Mutations at the interface of a minibinder for an Aureobasidium pullulans protein

The starting design was a 64-residue minibinder that laid its first two helices against the Cryptic loci regulator 2 N-terminal domain-containing protein of Aureobasidium pullulans. All structures and binding effects described here were computed and would need to be confirmed by experiment.

Target sequence: MANPAPIPPVVLNGHLPVQDIDLSDAQYPRDGVTYQPTNPNIVREPDAVFLQSLTQSINNSAHVSTLGHRVNFVNGTPVGYGLFTVHRPFVHQPRGHRYVFGHPSGGAFRSMSVFSEHVVSIIQNNLDNCSCRLCQPGVWMHSQLEKHRARRAGATTTHLSPVPPAAPAAPTVS

Starting binder sequence: MKFFAAGIKYIDENYKYVPLEFLIELLEELIEEAELFADNEEARKNIKEMRERLEYFKKKYANQ

Here is the predicted structure of the unmutated complex.
Amino acid sequence: MANPAPIPPVVLNGHLPVQDIDLSDAQYPRDGVTYQPTNPNIVREPDAVFLQSLTQSINNSAHVSTLGHRVNFVNGTPVGYGLFTVHRPFVHQPRGHRYVFGHPSGGAFRSMSVFSEHVVSIIQNNLDNCSCRLCQPGVWMHSQLEKHRARRAGATTTHLSPVPPAAPAAPTVS
Amino acid sequence: MKFFAAGIKYIDENYKYVPLEFLIELLEELIEEAELFADNEEARKNIKEMRERLEYFKKKYANQ
């Protein structure tokens, strides 16, 4: 398979029901700390863009299996969190890069995919056990290393093991 | 800041045992995040030191 086809957002989990979720509802933990940018190069995106991106990220991920349903984020953002574009005028990135700010550690999530792990913990009211990049950075780094090793092992195995597995079972020898 | 300190600690403790490419990627992430939040001389000094370390790893990787 040289060219993996684009996968529509609902193909992998299309049979699971969609649940409307208002992350701003009082039933959900409110751990966010509103970020106030001091740099004009940091621009807050509309909440609708934030919610649409987060919806797509979770529905295209293994998190749907963890939740047991797909999501449709409606009404408000996770309280205290925002999606921001950071422009760097001296770098060749004319559109800037999007971050999610608001985590109580004071850090930022570099992608919606990374933030989605934290959002699952919000949905499940289980922040005490959240292993996202900012809640448990050591655990997160270890998991990223294991993913890196798996990618390397897959590529290396394809190339570095040319000897057929049948050679040790050599029925022709007998 | 918690991520930054954990990242530096991870690198200091594991650089001998993990792929160099992974260390470069992680250090680039740490520098990017540190630059987002740098607001004092100590932070800028720490970033400078991390960039020197990044260059060391990149040179080592290029020589493999």

The binder's first helix and the following loop lay along a helical stretch of the target around Pro137, Met141 and Leu145. Its second helix ran from the target's His148, past Arg110 and Arg133, to a strand surface formed by Val86, Tyr99 and Phe101. Each mutant was built on the running best, initially this design, and compared with it.

1. The binder was changed in its second helix by aspartate in place of Glu29, which paired with the target's Arg110, and methionine in place of Leu36, which rested on Val86, Tyr99 and Phe101. What followed for predicted binding was impairment. Asp29 kept the salt bridge, but Met36 missed Phe101, and as the binder moved, its Glu32 lost a hydrogen bond to Tyr99. Either mutation could have been responsible.

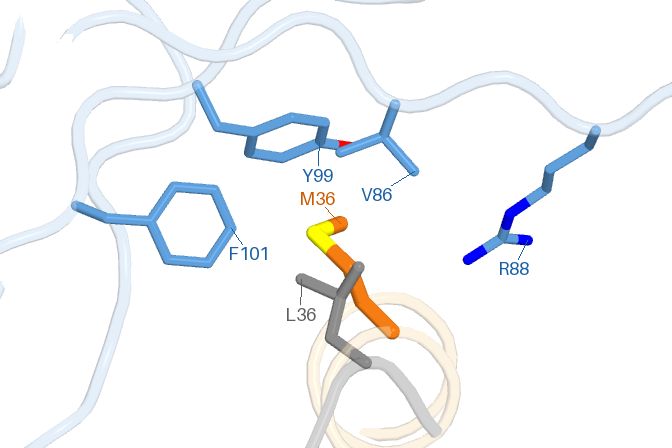
Methionine in place of Leu36 near Val86, Tyr99 and Phe101, with the old side chain gray, the new one orange and the target's residues blue. Throughout, dashed lines are the polar contacts of just the one model drawn; the text follows the consensus of the predictions, so the two can differ.

2. Isoleucine was put in place of Glu33, a second-helix residue salt-bridged to the target's Arg133. As a result, predicted affinity decreased. The mutant could not be placed reliably on the target, perhaps because a hydrocarbon side chain offered the arginine no countercharge.

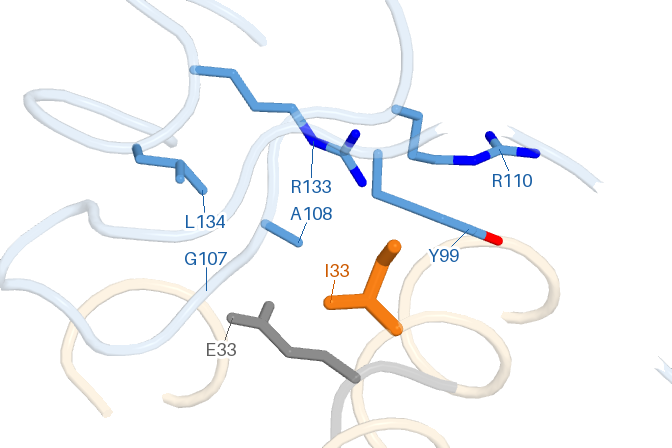
Isoleucine in place of Glu33, near Ala108, Arg110 and Arg133.

3. This mutant had phenylalanine in place of Tyr10, which touched the target's Met141 from the first helix, and glutamate in place of Lys45, a third-helix residue without a lasting contact. Its predicted binding far outperformed the running best, and both mutations were carried forward. In an adjusted pose, Phe10 reached His142 as well as Met141, and the binder's Glu29 lay against Arg133. Shedding the hydroxyl may have let the ring settle closer, although Glu45, still clear of the target, was never tested separately.

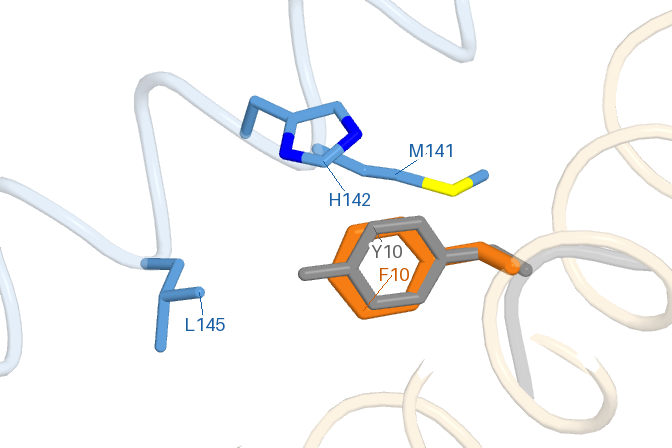
Phenylalanine in place of Tyr10 near Met141, His142 and Leu145, with the old binder laid onto the new pose.

4. Tryptophan was introduced in place of Lys16, a loop residue with no persistent hold on the target. Predicted recognition was about equal to that of the running best, which was retained. The binder moved, but the large ring found no steady partner and so presumably added little.

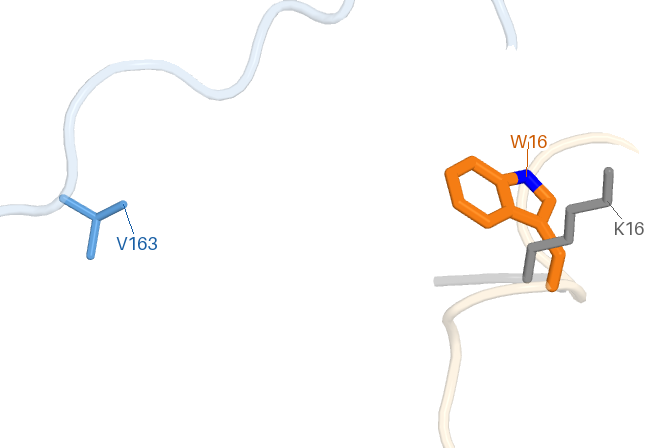
Tryptophan in place of Lys16, shown with the target's Val163.

5. Tryptophan in place of Glu29, by then paired with the target's Arg110 and Arg133, was combined with isoleucine in place of Leu36, which covered Val86, Tyr99 and Phe101. The binder was predicted to bind about as strongly as before, and neither mutation was kept. Trp29 traded the salt bridges for packing against Arg110, Trp140 and Gln144, while Ile36 missed Phe101. The repositioned binder gained backbone hydrogen bonds from Lys2 and Phe3 to the target's Ser105 but lost contacts through its own Pro19, Leu26 and Glu32, so gains and losses may have cancelled.

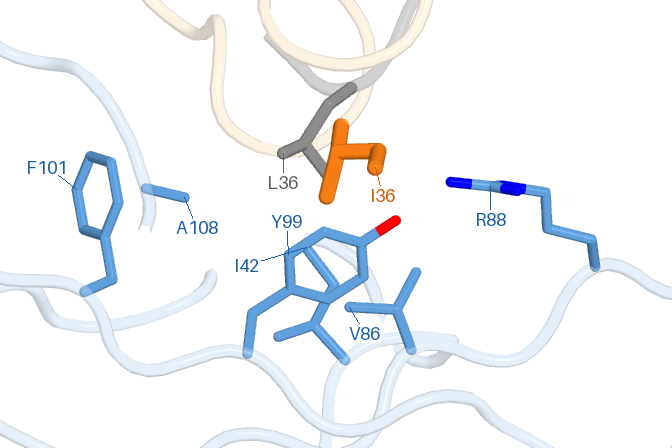
Isoleucine in place of Leu36, near Val86, Tyr99 and Phe101.

6. The third helix was changed by glutamate in place of Arg53, which only grazed the target's Thr172. The predicted consequence for binding was severe impairment, and no dependable pose emerged. So faint a contact did not explain this; reversing the charge may have disturbed the already glutamate-rich binder itself.

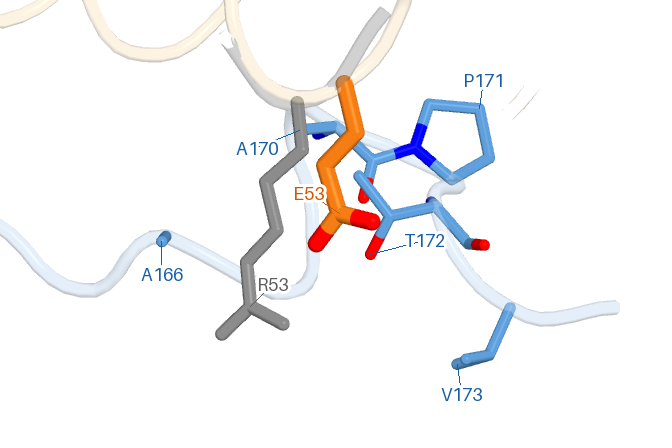
Glutamate in place of Arg53 near Pro171, Thr172 and Val173, with the mutant laid onto the earlier pose.

7. Aspartate was put in place of Phe3, whose ring extended from the first helix to the target's Arg133, Leu134, Pro137, Trp140 and Met141. As a result, predicted affinity fell sharply, and the binder's position became uncertain. A short carboxylate probably could neither fill this largely hydrophobic site nor repay the cost of leaving water.

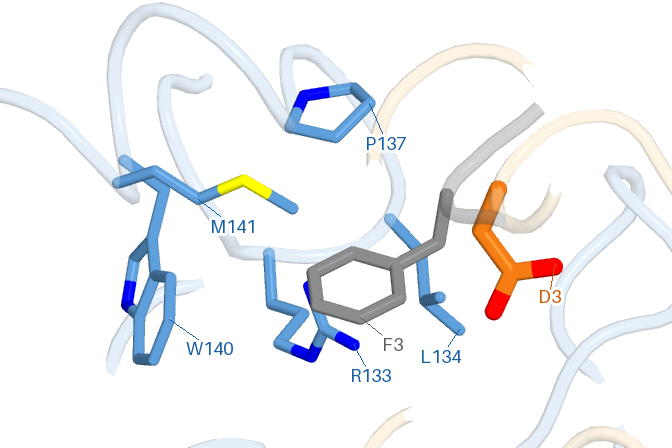
Aspartate in place of Phe3, near Leu134, Pro137, Trp140 and Met141.

8. This mutant carried valine in place of Phe22, a second-helix residue lying against the target's Gln144, Leu145 and His148. Its modelled binding greatly underperformed the running best, with no trustworthy placement. Valine was hydrophobic too, but probably the wrong size and shape to span these residues.

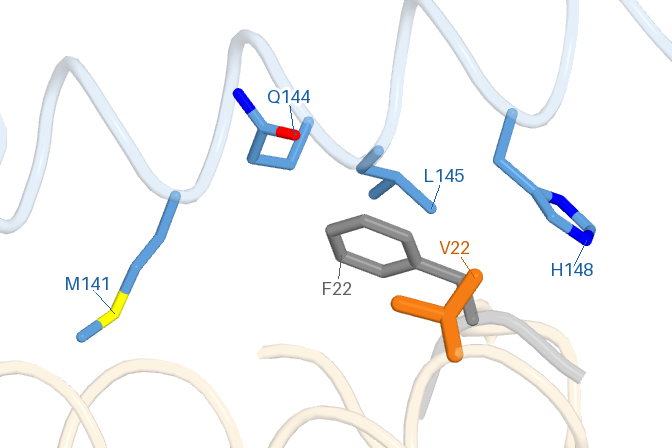
Valine in place of Phe22, near Gln144, Leu145 and His148.

9. Lysine was introduced in place of Arg53, the third-helix residue that brushed the target's Thr172. Predicted recognition roughly matched that of the running best, which stood. The pose moved and Lys53 made no lasting contact. Set beside the glutamate mutant, this suggested that charge mattered here more than touching the target.

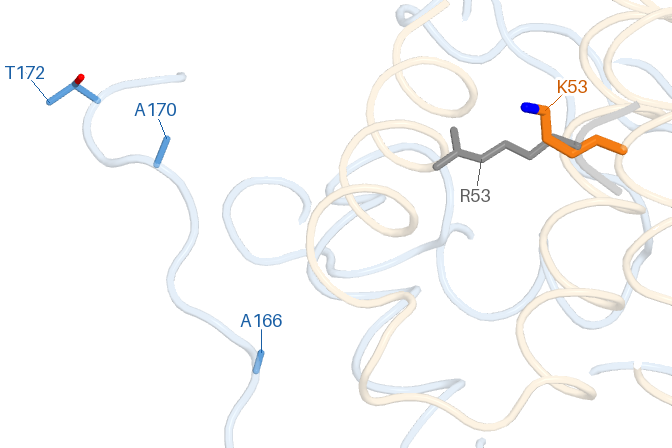
Lysine in place of Arg53, shown with Ala166, Ala170 and Thr172.

10. Valine was put in place of Phe10, which rested on the target's Met141 and His142. Following this mutation, the binder was predicted to bind far more weakly, and its pose was unresolved. A short, branched side chain probably could not cover the surface that the ring had reached.

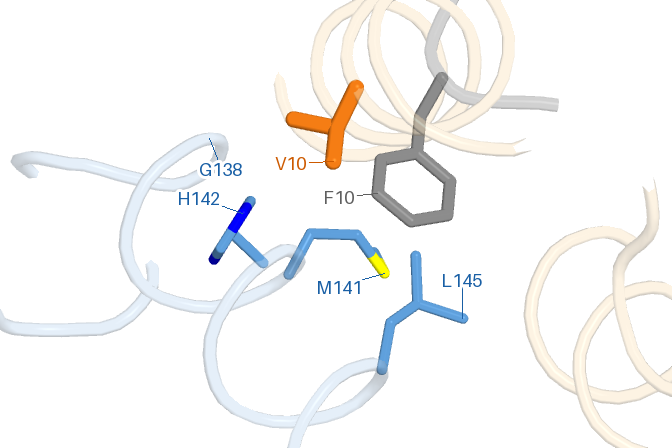
Valine in place of Phe10, near Met141, His142 and Leu145.

11. The binder was changed by arginine in place of Phe10, the partner of the target's Met141 and His142, and leucine in place of Glu49, which touched Thr172 from the third helix. What followed for predicted binding was heavy impairment, without a credible pose. A charged group against methionine was a plausible cause, though Leu49 may have contributed.

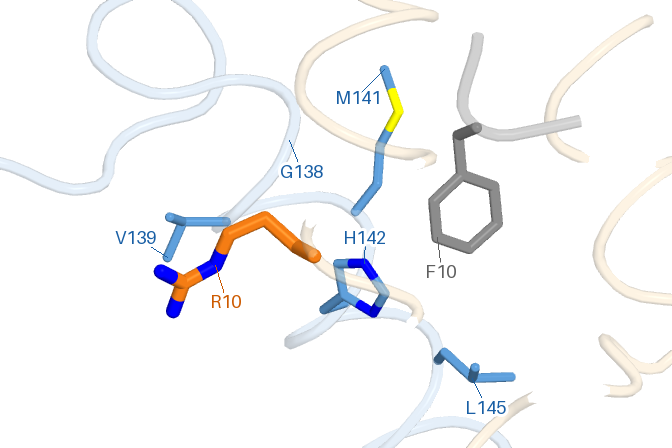
Arginine in place of Phe10 near Met141, His142 and Leu145, with the mutant laid onto the earlier pose.

12. Glycine in place of Ala6, which met the target's Pro137 from the first helix, was paired with phenylalanine in place of Leu23, a second-helix residue with no steady target contact. As a result, predicted affinity decreased greatly. In the altered pose Gly6 merely skimmed Met141, while the binder's Phe23 and Met1 reached the target's Pro165 and Pro171. Glycine may have removed a close fit and loosened the helix, but its effect was not isolated.

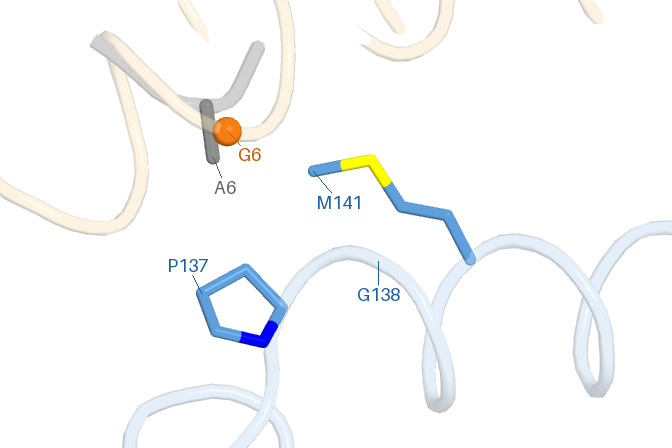
Glycine in place of Ala6, near Pro137, Gly138 and Met141.

13. This mutant had leucine in place of Met1, which had no settled contact at the binder's N-terminus. Its predicted binding outperformed the running best, which it replaced. Leu1 lay against the target's Gly106, and the binder's Lys2 and Phe3 formed backbone hydrogen bonds with Ser105, while its Pro19, Leu26 and Glu29 gave up contacts with His148, Met141 and Arg133, respectively. Leucine may have helped fasten the terminus to this target loop.

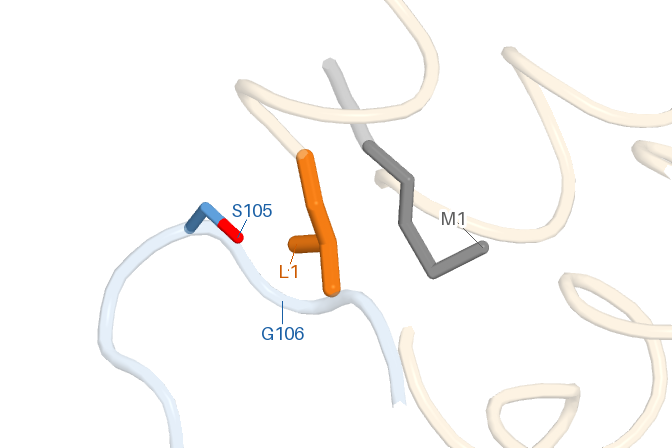
Leucine in place of Met1, near Ser105 and Gly106.

14. Valine was introduced in place of Ala6, the first-helix residue facing the target's Pro137. Predicted recognition was poorer than in the running best. Val6 touched both Pro137 and Met141, and the binder gained some contacts elsewhere, but it moved and lost its backbone hydrogen bonds to Ser105. The extra bulk probably pushed the first helix out of position.

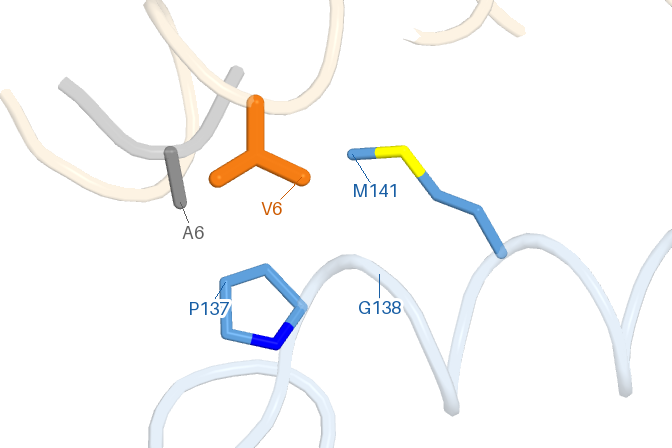
Valine in place of Ala6, near Pro137, Gly138 and Met141.

15. Methionine in place of Phe22, which contacted the target's Gln144, Leu145 and His148, was combined with isoleucine in place of Glu29, then paired with Arg110. The binder was predicted to bind much more weakly. Met22 missed Gln144, Ile29 scarcely reached Trp140, and the displaced binder lost the contacts of its Glu33 with Ala108 and its Asp39 with Thr38. Since Glu29 had been replaced without net loss in mutant 5, the missing ring was the likelier cause, though this remained unproven.

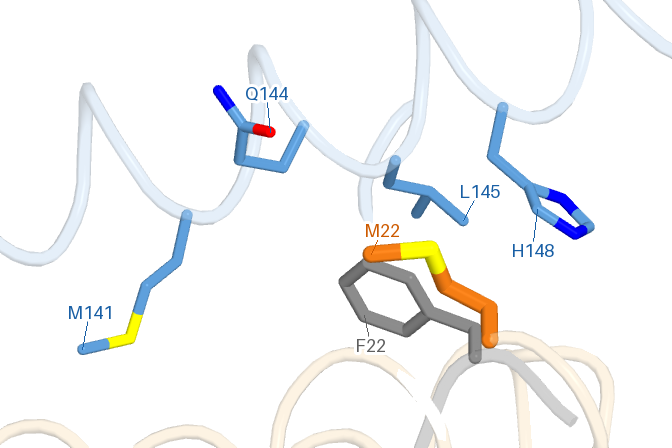
Methionine in place of Phe22, near Gln144, Leu145 and His148.

16. The binder was changed by tryptophan in place of Phe22, the ring set against the target's Gln144, Leu145 and His148. The predicted effect on binding was a large impairment. Trp22 kept those partners, yet the binder's Phe3 lost its hydrogen bond to Ser105, and both Phe3 and Phe4 lost touch with Gly107. The bigger ring may have been accommodated at the expense of the first helix.

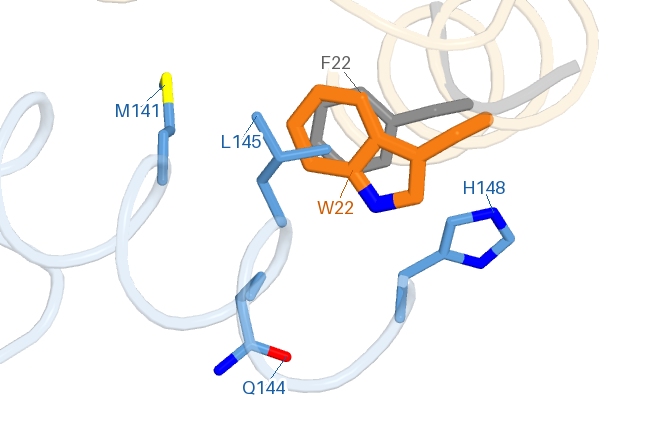
Tryptophan in place of Phe22 near Gln144, Leu145 and His148, with the old binder laid onto the new pose.

17. Arginine was put in place of Glu21, a second-helix residue that touched the target's His148 and formed a salt bridge with Arg152. As a result, predicted affinity decreased. Arg21 sat close to Arg152, probably turning attraction into repulsion, and the binder's Glu33 also let go of Ala108.

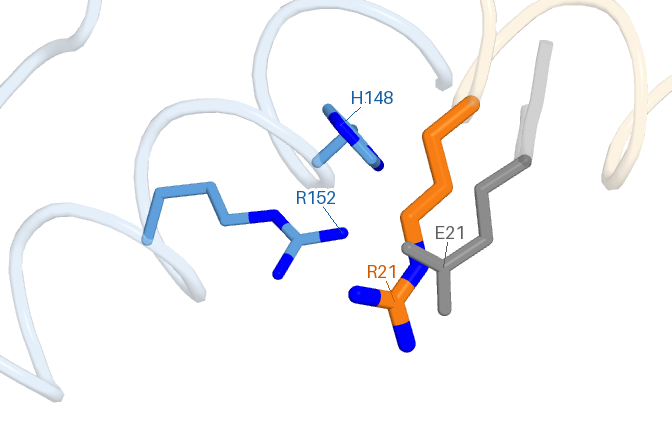
Arginine in place of Glu21, near His148 and Arg152.

18. This mutant carried methionine in place of Asn40, which had no stable target contact in the loop after the second helix. Its predicted binding outperformed the running best, and the mutation was kept. Met40 lay against the target's Tyr35, where a flexible, nonpolar side chain probably extended the hydrophobic edge of the interface.

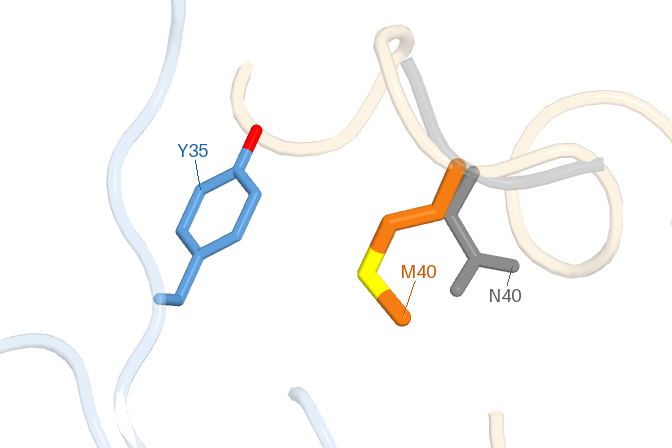
Methionine in place of Asn40, beside Tyr35.

Mutant 18 was the best design overall, with a confidently modelled interface and predicted binding far better than at the start. It carried leucine in place of Met1, phenylalanine in place of Tyr10, methionine in place of Asn40 and glutamate in place of Lys45.

Final binder sequence: LKFFAAGIKFIDENYKYVPLEFLIELLEELIEEAELFADMEEARENIKEMRERLEYFKKKYANQ

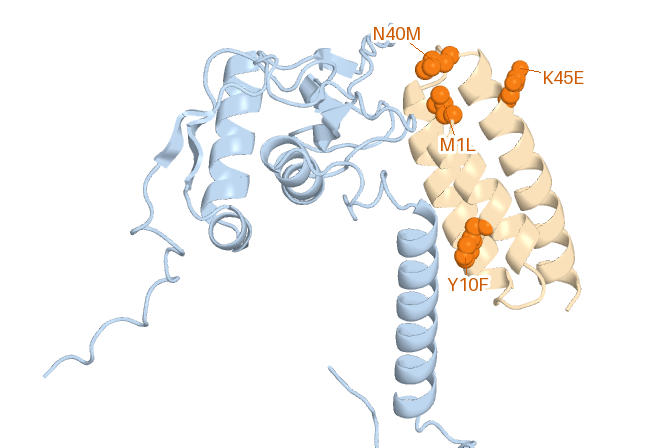
The final complex, with the target pale blue, the binder pale orange and the side chains that differ from the start as orange spheres.

Against this target, the predictions favored phenylalanine at binder positions 3, 10 and 22, covering the helical surface from Pro137 to His148, with a small alanine at position 6 facing Pro137. They favored nonpolar side chains at both ends of the interface: Leu1 beside the target's Ser105 and Gly106, and Met40 against its Tyr35. The binder's Leu36 and Phe37 covered the neighboring surface around Phe101, although position 36 was never varied alone and position 37 never varied at all.

The predictions also favored acidic residues near the target's arginines, chiefly Glu33 by Arg133 and Glu21 by Arg152, though the latter pair was not seen in the final model. Position 29 appeared more negotiable, and position 53 accepted either arginine or lysine. They argued against small or charged replacements for the three key phenylalanines, a larger ring at position 22, added bulk or probably glycine at 6, a positive charge at 21, isoleucine at 33 and a negative charge at 53.